Predicted effects of side-chain changes in a three-helix minibinder on the acyl carrier protein of Streptomycetaceae

The most distinctive residue of this site is a serine at the start of a target helix, the residue that in acyl carrier proteins carries the phosphopantetheine arm. The target is the acyl carrier protein from Streptomycetaceae, possibly one domain of a longer chain, and the binder is a minibinder of 71 residues. Every effect on binding reported here rests on a computed interface score, not an experiment, and the structures are modelled too.

Target sequence: MTDQQQPAPAIHPRLRDLLVHELRIEPDALNPTSTLAAIGLDSLAEVELSVLLTEEFGTPVTEDQITGLHTLENLNRFFISTSQEG
Starting binder sequence: MSEEIRRRLRSLVEEAVIEPAEVVEPYLDEFVEWASREDPELEEHFRRLAARILRIAEKSEREREAAAANN

Here is the predicted structure of the unmutated complex.
């Protein structure tokens, strides 16, 4: 196995803060390839995250959109992309 | 939390994006009272969510006012 791995983008500091501080996710659990369920984002936390992201972006973010992202790395890409287009 | 609580939260978030804070706030107060009777263990979560939804309405209102001023 040579140089086949692409590093996942670093978790955006604001997203990390929301996950750790507001949703009480363990910082050590924030592995980009982990599923959202594996990092501890249960159904209550998904509701809370949808509200937090709606506040952050000013447009609605739904639970279904978050569920559809599946992994932390996809959530991170979504966050970065949506923040830049703001 | 129940599916009905989720549905009502989603509706309130959608309203907060388009309605002034003064319109949304009484519905948020009503939601917190109702949802806390349905699931008392989550009362603090409902209060925090309602406060955040109110901030969504306040932020969205400021952004709509700024956009109108730029036309």
């Amino acid at each position: 196995m040579t140089d086949q791995q692409q590093p996942a983008p670093a978790i955006h500091p604001r997203l990390r803060d929301l996950l750790v501080h507001e949703l009480r996710i363990e910082p050590d659990a924030l592995n980009p390839t982990s599923t959202l369920a594996a990092i501890g984002l249960d159904s209550l936390a998904e509701v809370e995250l949808s509200v937090l992201l709606t506040e952050e972006f000013g447009t609605p973010v739904t639970e279904d959109q978050i569920t559809g992202l599946h992994t932390l790395e996809n959530l991170n890409r979504f966050f970065i992309s949506t923040s830049q287009e703001g | 939390m129940s599916e009905e609580i989720r549905r009502r939260l989603r509706s309130l978030v959608e309203e907060a994006v388009i309605e002034p804070a003064e319109v949304v706030e009484p519905y948020l107060d009503e939601f917190v009272e109702w949802a806390s009777r349905e699931d008392p263990e989550l009362e603090e979560h409902f209060r925090r969510l309602a406060a955040r939804i109110l901030r969504i309405a306040e932020k969205s209102e400021r952004e709509r006012e700024a956009a109108a001023a730029n036309n």

The serine is S43 of the target. Around it lie the hydrophobic target residues L44, V47, V51 and L52, and among these stand the acids E22, E48, E55 and E63. T54 and P60 extend the surface at one end, and R24 is a lone basic residue nearby. In the starting model, the binder meets this surface with helices 1 and 3. On helix 1, R6 hydrogen-bonds to S43 and pairs with E63, while V13 and V17 touch T54 and P60. On helix 3, H45 and L49 cover L44, E48 and V51, R52 and R55 form salt bridges with acids, I56 rests on T54 and E55, and K59 hydrogen-bonds to the backbone of E55. Each mutant below is compared with the running best, which at first is this starting design.

The first mutant carries the change I56→T, on helix 3 of the binder. Its predicted affinity is lower, and I56 stays. The isoleucine lies against T54 and E55 of the target; the threonine keeps only T54. A new contact between the binder's I53 and V51 does not make up the difference, probably because threonine offers less hydrophobic surface.

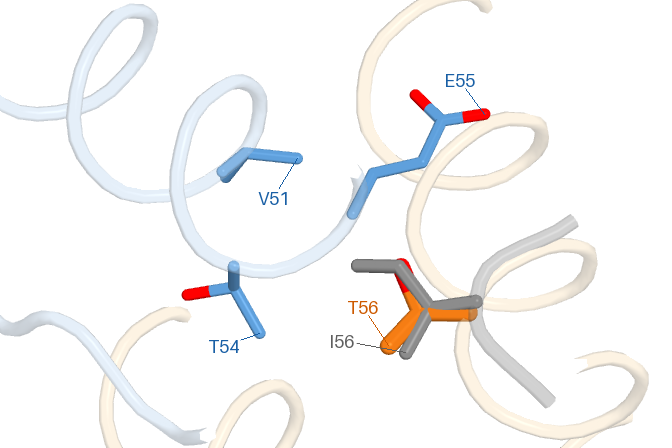
Close-up of I56→T, with the old side chain in gray, the new one in orange and target residues V51, T54 and E55 in blue. Throughout, dashed lines are the polar contacts of just the one model drawn; only those that persist from model to model count as bonds in the text.

The next mutant combines R6→E and L9→G on helix 1 with R52→P and K59→H on helix 3. Predicted affinity is much lower, and none of the four changes is kept. The model no longer places the binder dependably, so new contacts cannot be read. What is at stake is clear from the running best: R6 pairs with E63, R52 pairs with E22 and E55, and K59 bonds to the backbone of E55. A likely contributor is the acid at position 6, which would face the acidic E63, but the four effects cannot be separated.

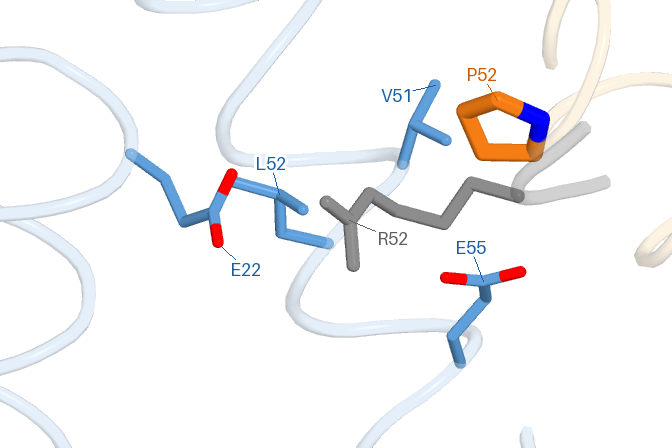
Close-up of R52→P, with target residues E22, V51, L52 and E55.

R52→A is then tried alone. This mutant has lower predicted affinity, so the arginine remains. R52 makes salt bridges with E22 and E55 and lies along V51, L52 and E55, whereas the alanine makes only slight contact with V51 and E55. Binder residues V13 and I53 gain contact with V51, yet M1 loses L44. Alanine is probably too small to fill the space.

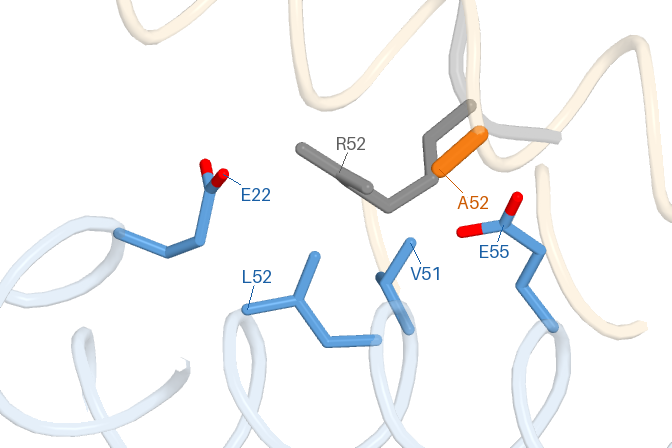
Close-up of R52→A, with target residues E22, V51, L52 and E55.

The same position is changed again, this time R52→T. Predicted affinity is higher, and T52 joins the running best. The threonine gives up both salt bridges but still covers V51, L52 and E55. Nearby, V13 reaches V51, L49 reaches V47, and R48 hydrogen-bonds to the backbone of E22. Set beside the alanine mutant, this suggests that a compact side chain works here if it is large enough to keep the packing, and that the arginine's charge can be spared.

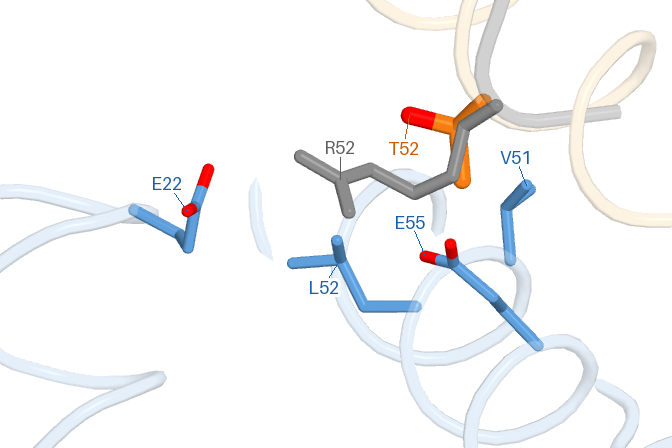
Close-up of R52→T, with target residues E22, V51, L52 and E55.

With T52 in place, the next mutant has R48→A, also on helix 3. Its predicted affinity is much lower, and R48 is retained. The arginine forms a salt bridge with E22 and a hydrogen bond to that residue's backbone; alanine has no steady contact with the target at all. V13 also loses V51. The missing positive charge beside an acid is the simplest explanation.

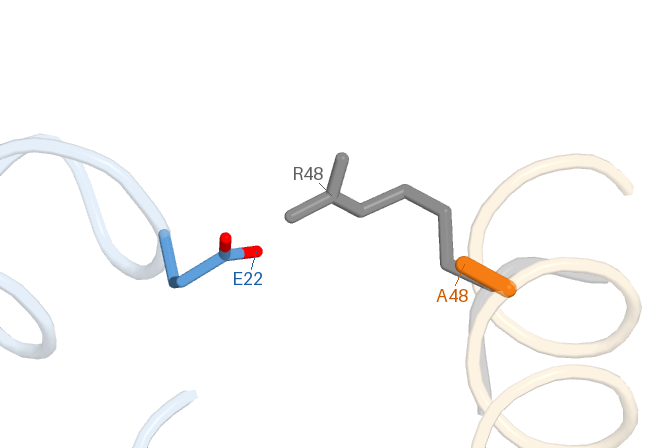
Close-up of R48→A, with target residue E22.

K59→R, near the end of the helix 3 contact surface, exchanges one basic residue for another. The result is lower predicted affinity, and the lysine stays. R59 keeps the hydrogen bond to the backbone of E55 and adds contact with G58. Elsewhere, however, R6 loses its hydrogen bond to S43, H45 leaves L44, and R48 loses its hydrogen bond to E22. The larger arginine may cost more across the interface than it gains locally.

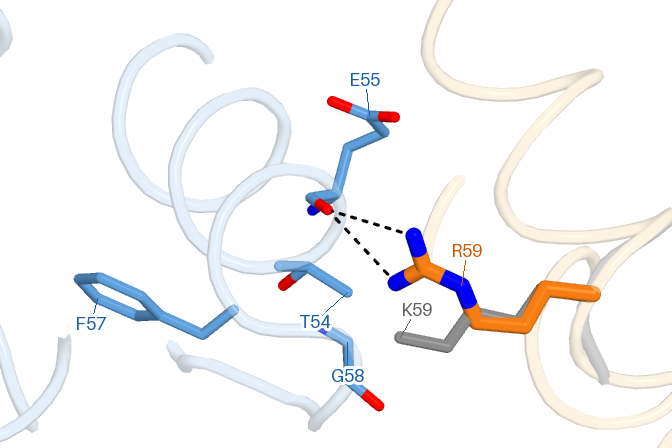
Close-up of K59→R, with the old binder laid onto the new pose and target residues T54, E55, F57 and G58.

Another mutant joins R6→E on helix 1 to L49→M, R55→K and I56→T on helix 3. Predicted affinity is much lower, and the running best is unchanged. There is no reliable placement for these side chains. Before the changes, R6 pairs with E63, L49 covers V47, E48 and V51, R55 pairs with E55, and I56 lies on T54 and E55. Replacing R6 with an acid puts like charge near E63, which may well hurt, though the share of each change is unknown.

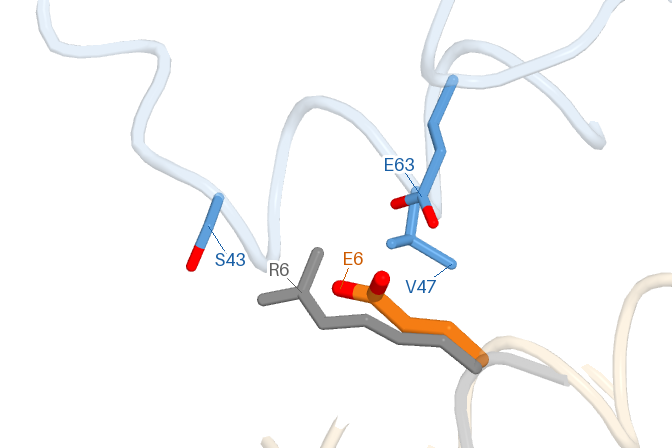
Close-up of R6→E, with the variant laid onto the earlier design's pose and target residues S43, V47 and E63.

V17→E, H45→E, L49→R and S60→A come together in the following mutant. It too has much lower predicted affinity, and all four original residues remain. Again the modelled pose is unreliable. V17 normally touches P60, H45 touches L44 and hydrogen-bonds to E48, and L49 covers V47, E48 and V51; S60 has no steady target contact. Charged side chains in place of V17 and L49 would suit hydrophobic neighbors poorly, and E45 would sit near the like-charged E48. The combination does not show which matters most.

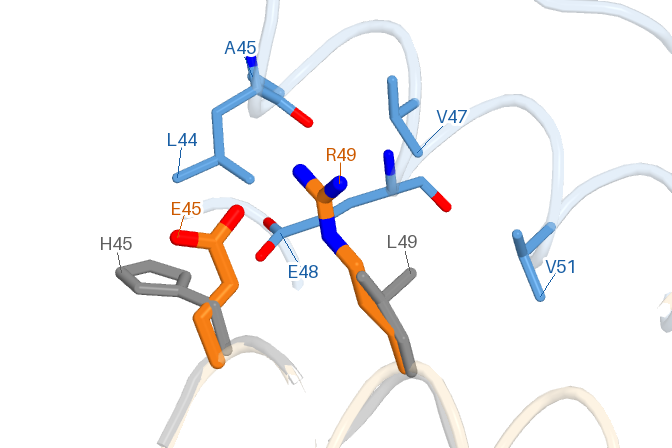
Close-up of L49→R and H45→E, with the variant laid onto the earlier design's pose and target residues L44, A45, V47, E48 and V51.

The next set is L42→F, in a binder loop, with L49→F, T52→S and I56→T on helix 3. Predicted affinity is much lower, and none is adopted. Yet many contacts survive: F42 gains L44, F49 still covers V47, E48 and V51, and S52 hydrogen-bonds to E55 and to the backbone of V51. New salt bridges join R10 to D64 and R48 to E48. Against these, T56 loses E55, R6 loses its hydrogen bond to S43, and V13 loses V51. The contacts do not account for so large a drop.

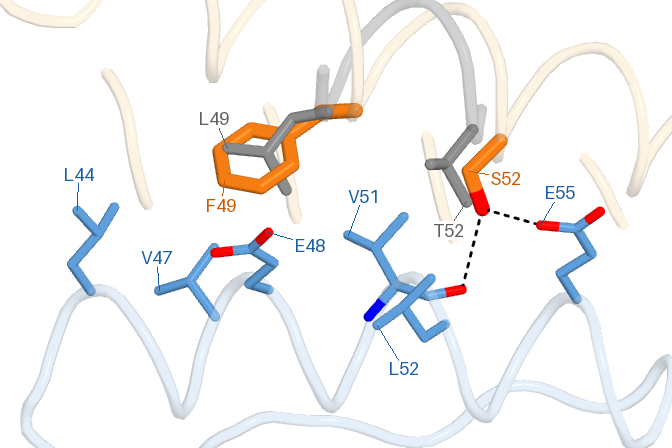
Close-up of L49→F and T52→S, with target residues L44, V47, E48, V51, L52 and E55.

D39→A and L42→D, both in the loop, are combined with T52→E and K59→E on helix 3. The mutant's predicted affinity is much lower, and the running best stands. No trustworthy pose is available for it. D39 has no steady contact to lose and L42 has only a slight one with L44, but T52 covers V51, L52 and E55, and K59 bonds to the backbone of E55. Two new acids close to E55 would probably be repelled, although the individual effects are not resolved.

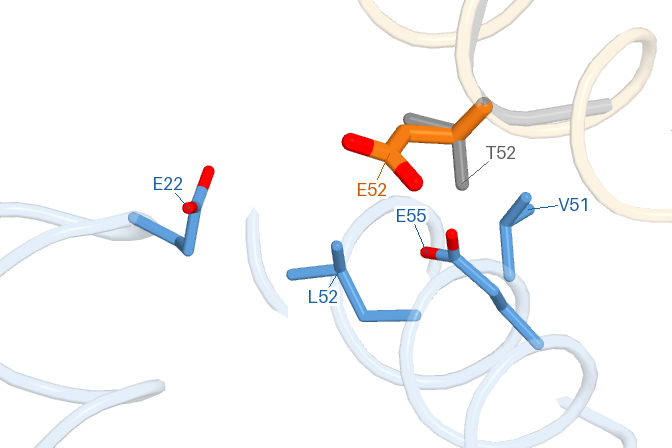
Close-up of T52→E, with the variant laid onto the earlier design's pose and target residues E22, V51, L52 and E55.

Four changes also make up the next mutant: R6→Q and V13→I on helix 1, L42→I in the loop and H45→Y on helix 3. Predicted affinity is much lower, so these positions keep R, V, L and H. The new side chains cannot be placed with confidence. Among the contacts put at risk are the pairing of R6 with E63, V13 against V51 and T54, and H45 with L44 and E48. Glutamine is neutral and cannot replace the salt bridge, one plausible loss among several.

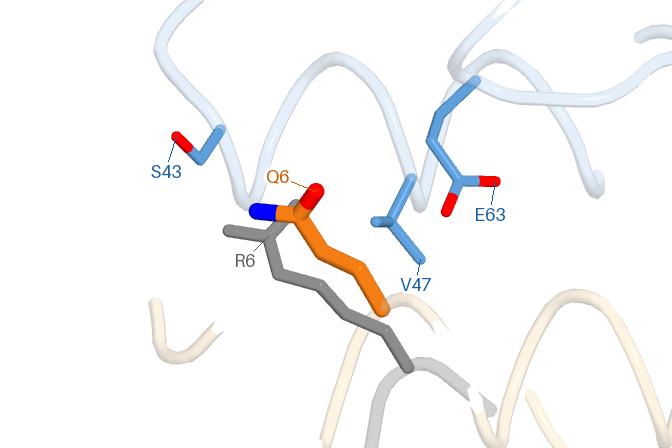
Close-up of R6→Q, with target residues S43, V47 and E63.

R55→K is tested singly on helix 3. Although the charge is conserved, predicted affinity is much lower, and R55 remains. The arginine both lies against E55 and forms a salt bridge with it. The lysine mutant has no dependable pose, so what becomes of that pairing is unknown. Positive charge alone is evidently not enough in the model, but the contacts do not say why.

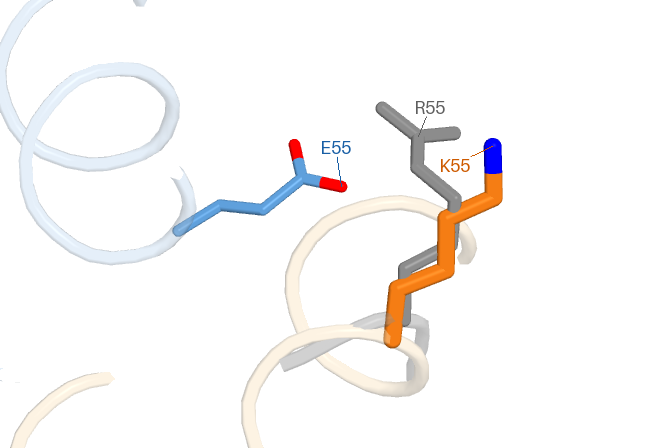
Close-up of R55→K, with target residue E55.

On helix 1, V17→F enlarges a hydrophobic residue. Predicted affinity is higher, and F17 is carried forward with T52. Valine touches only P60, whereas phenylalanine covers T54, G58, T59 and P60. V13 loses its firm contacts with V51 and T54 in exchange. The wider hydrophobic coverage from the larger side chain likely outweighs that loss.

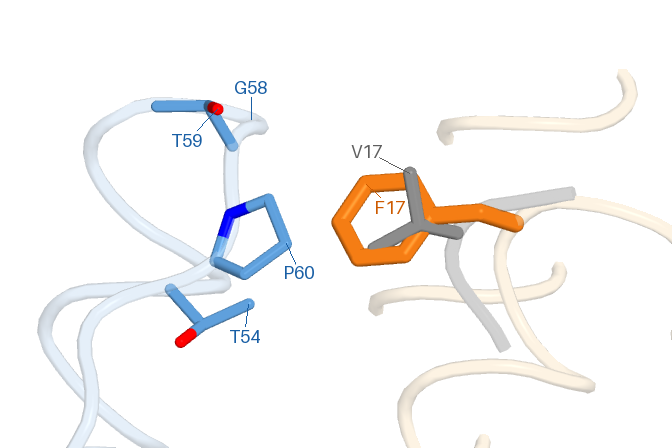
Close-up of V17→F, with target residues T54, G58, T59 and P60.

R6→K is now made alone in this improved background. Predicted affinity is much lower, and the arginine is kept. The lysine still pairs with E63 and even touches V47, while L9 also gains V47. The recorded losses lie elsewhere: H45 no longer meets L44, and R55 no longer lies against E55. These may contribute, but they explain the size of the drop only in part.

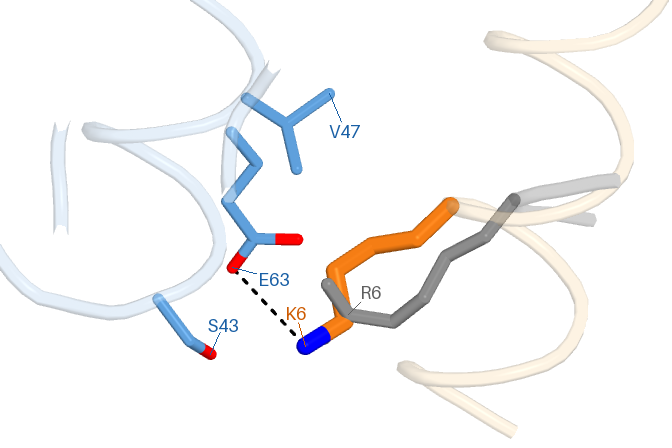
Close-up of R6→K, with target residues S43, V47 and E63.

I53→F places an aromatic ring on helix 3. This mutant has much lower predicted affinity, and I53 stays. The isoleucine makes only slight contact with V51, so little direct contact is at stake. With no reliable pose for the phenylalanine, its fate is unclear; the bulkier ring may simply not fit.

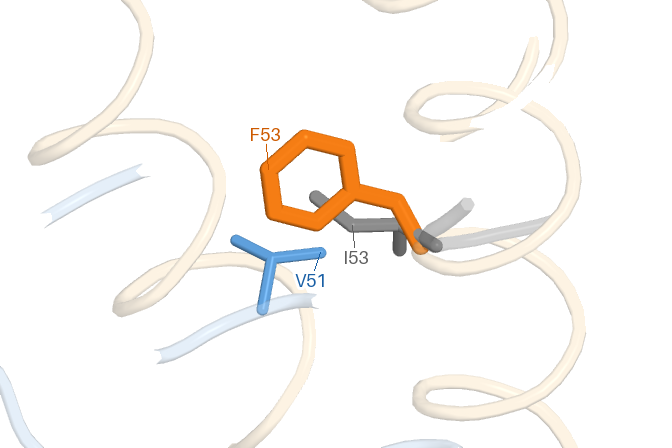
Close-up of I53→F, with target residue V51.

Position 48 is revisited with R48→H. Predicted affinity is much lower, and R48 is retained once more. In the current model, the arginine lies close to R24, a like charge, yet removing it brings no benefit. The histidine has no steady target contact, and a new contact between M1 and V47 does not compensate. As with alanine, the loss of a firmly positive side chain near target acids is a reasonable explanation.

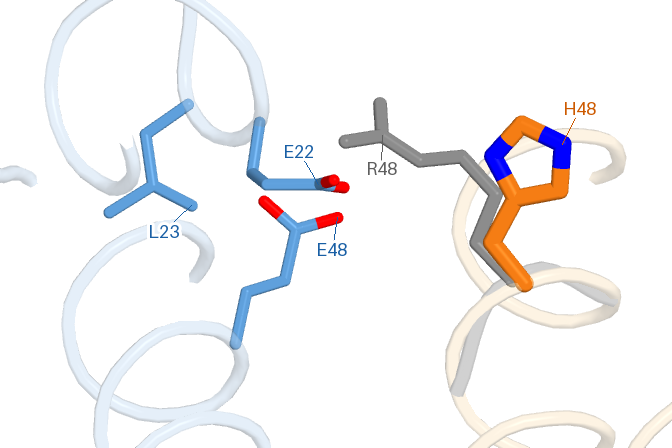
Close-up of R48→H, with target residues E22, L23 and E48.

V13→G strips a side chain from helix 1. Predicted affinity is much lower, and the valine remains. V13 has only slight contact with V51 and T54, and glycine has none, while L9 gains V47. So large a drop seems out of proportion to the lost contact; glycine's known tendency to loosen helices may add to it.

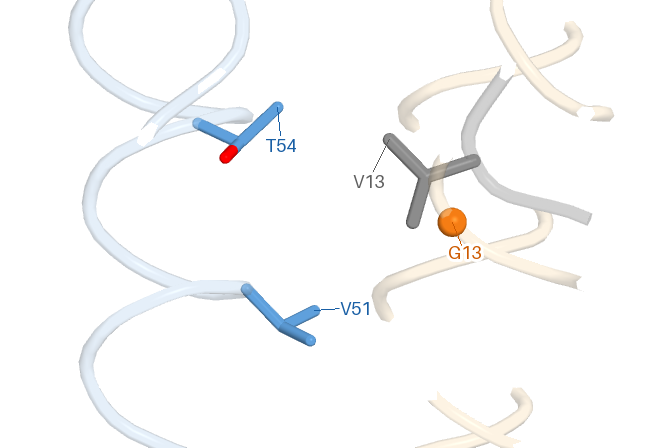
Close-up of V13→G, with target residues V51 and T54.

F17→L returns to the position of the phenylalanine. Predicted affinity is essentially unchanged, and F17 is kept in the running best. Leucine still covers T54, G58 and P60 but loses T59. In return, V13 recovers V51 and T54, and K59 hydrogen-bonds to the backbone of E56. A sizeable hydrophobic side chain seems to be what counts, with no clear need for an aromatic one.

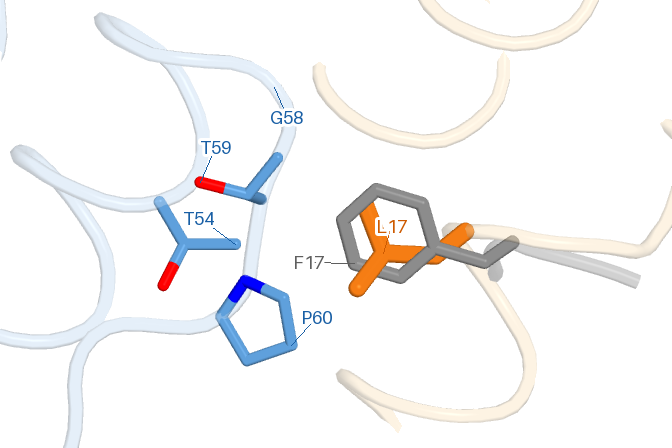
Close-up of F17→L, with target residues T54, G58, T59 and P60.

The last mutant combines S11→A on helix 1, P26→H on helix 2, and H45→L and E63→A on helix 3, all in the binder. Predicted affinity is higher, and all four changes enter the running best. Only position 45 meets the target: the leucine keeps L44 and E48 but gives up the histidine's hydrogen bond to E48. L42 gains L44, and K59 gains a salt bridge with E55. Leucine suits the hydrophobic L44, but the gain cannot be assigned to it alone, since the other three changes are never separated from it.

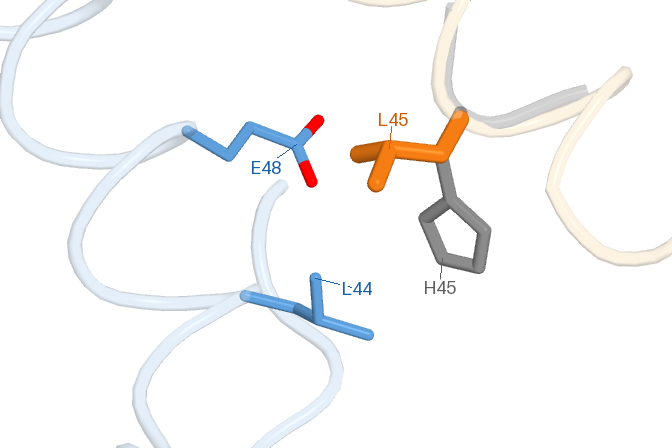
Close-up of H45→L, with target residues L44 and E48.

This mutant is the overall best design. Its predicted affinity is much higher than that of the starting design, and its interface is modelled with confidence. It differs from the start by S11→A, V17→F, P26→H, H45→L, R52→T and E63→A.

Final binder sequence: MSEEIRRRLRALVEEAFIEPAEVVEHYLDEFVEWASREDPELEELFRRLAATILRIAEKSERAREAAAANN

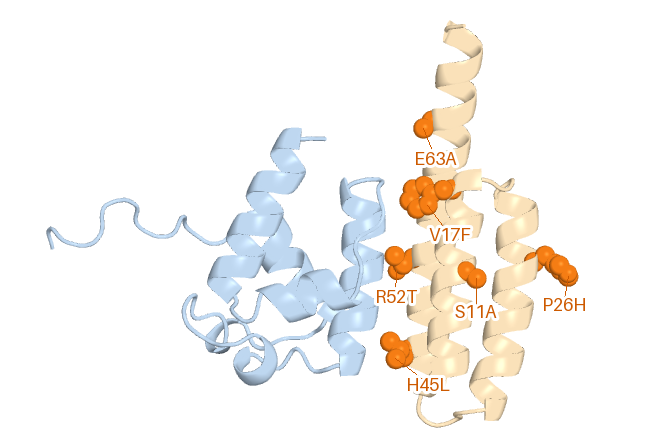
The whole final complex, with the target in pale blue, the binder in pale orange and the side chains that differ from the start as orange spheres.

What this target wants, as far as the predictions go, is a hydrophobic strip with positive charge set beside its acids. Toward T54, G58 and P60, the binder's position 17 favors a large hydrophobic residue: phenylalanine and leucine score alike, and phenylalanine outscores valine. Position 56 favors isoleucine over threonine. L49 covers V47, E48 and V51 in the final model and is a sensible residue to keep, though it is never tested alone. L45 lies on L44 and E48, but its benefit is tied to the changes that came with it.

For the acids, the predictions favor arginine at position 6 facing E63, at 48 near E22 and E48, and at 55 facing E55. Lysine is much poorer at 6 and 55, as are alanine and histidine at 48, so these arginines are best left alone. Lysine is preferred to arginine at 59. Position 52 is the exception to adding charge: threonine, which keeps contact with V51, L52 and E55, surpasses both arginine and alanine.

Among the things to avoid are glycine at 13 and phenylalanine at 53, each much poorer when tested alone. New acids facing E48, E55 or E63 are also unpromising, but they appear only in combinations, so that warning rests partly on general charge chemistry.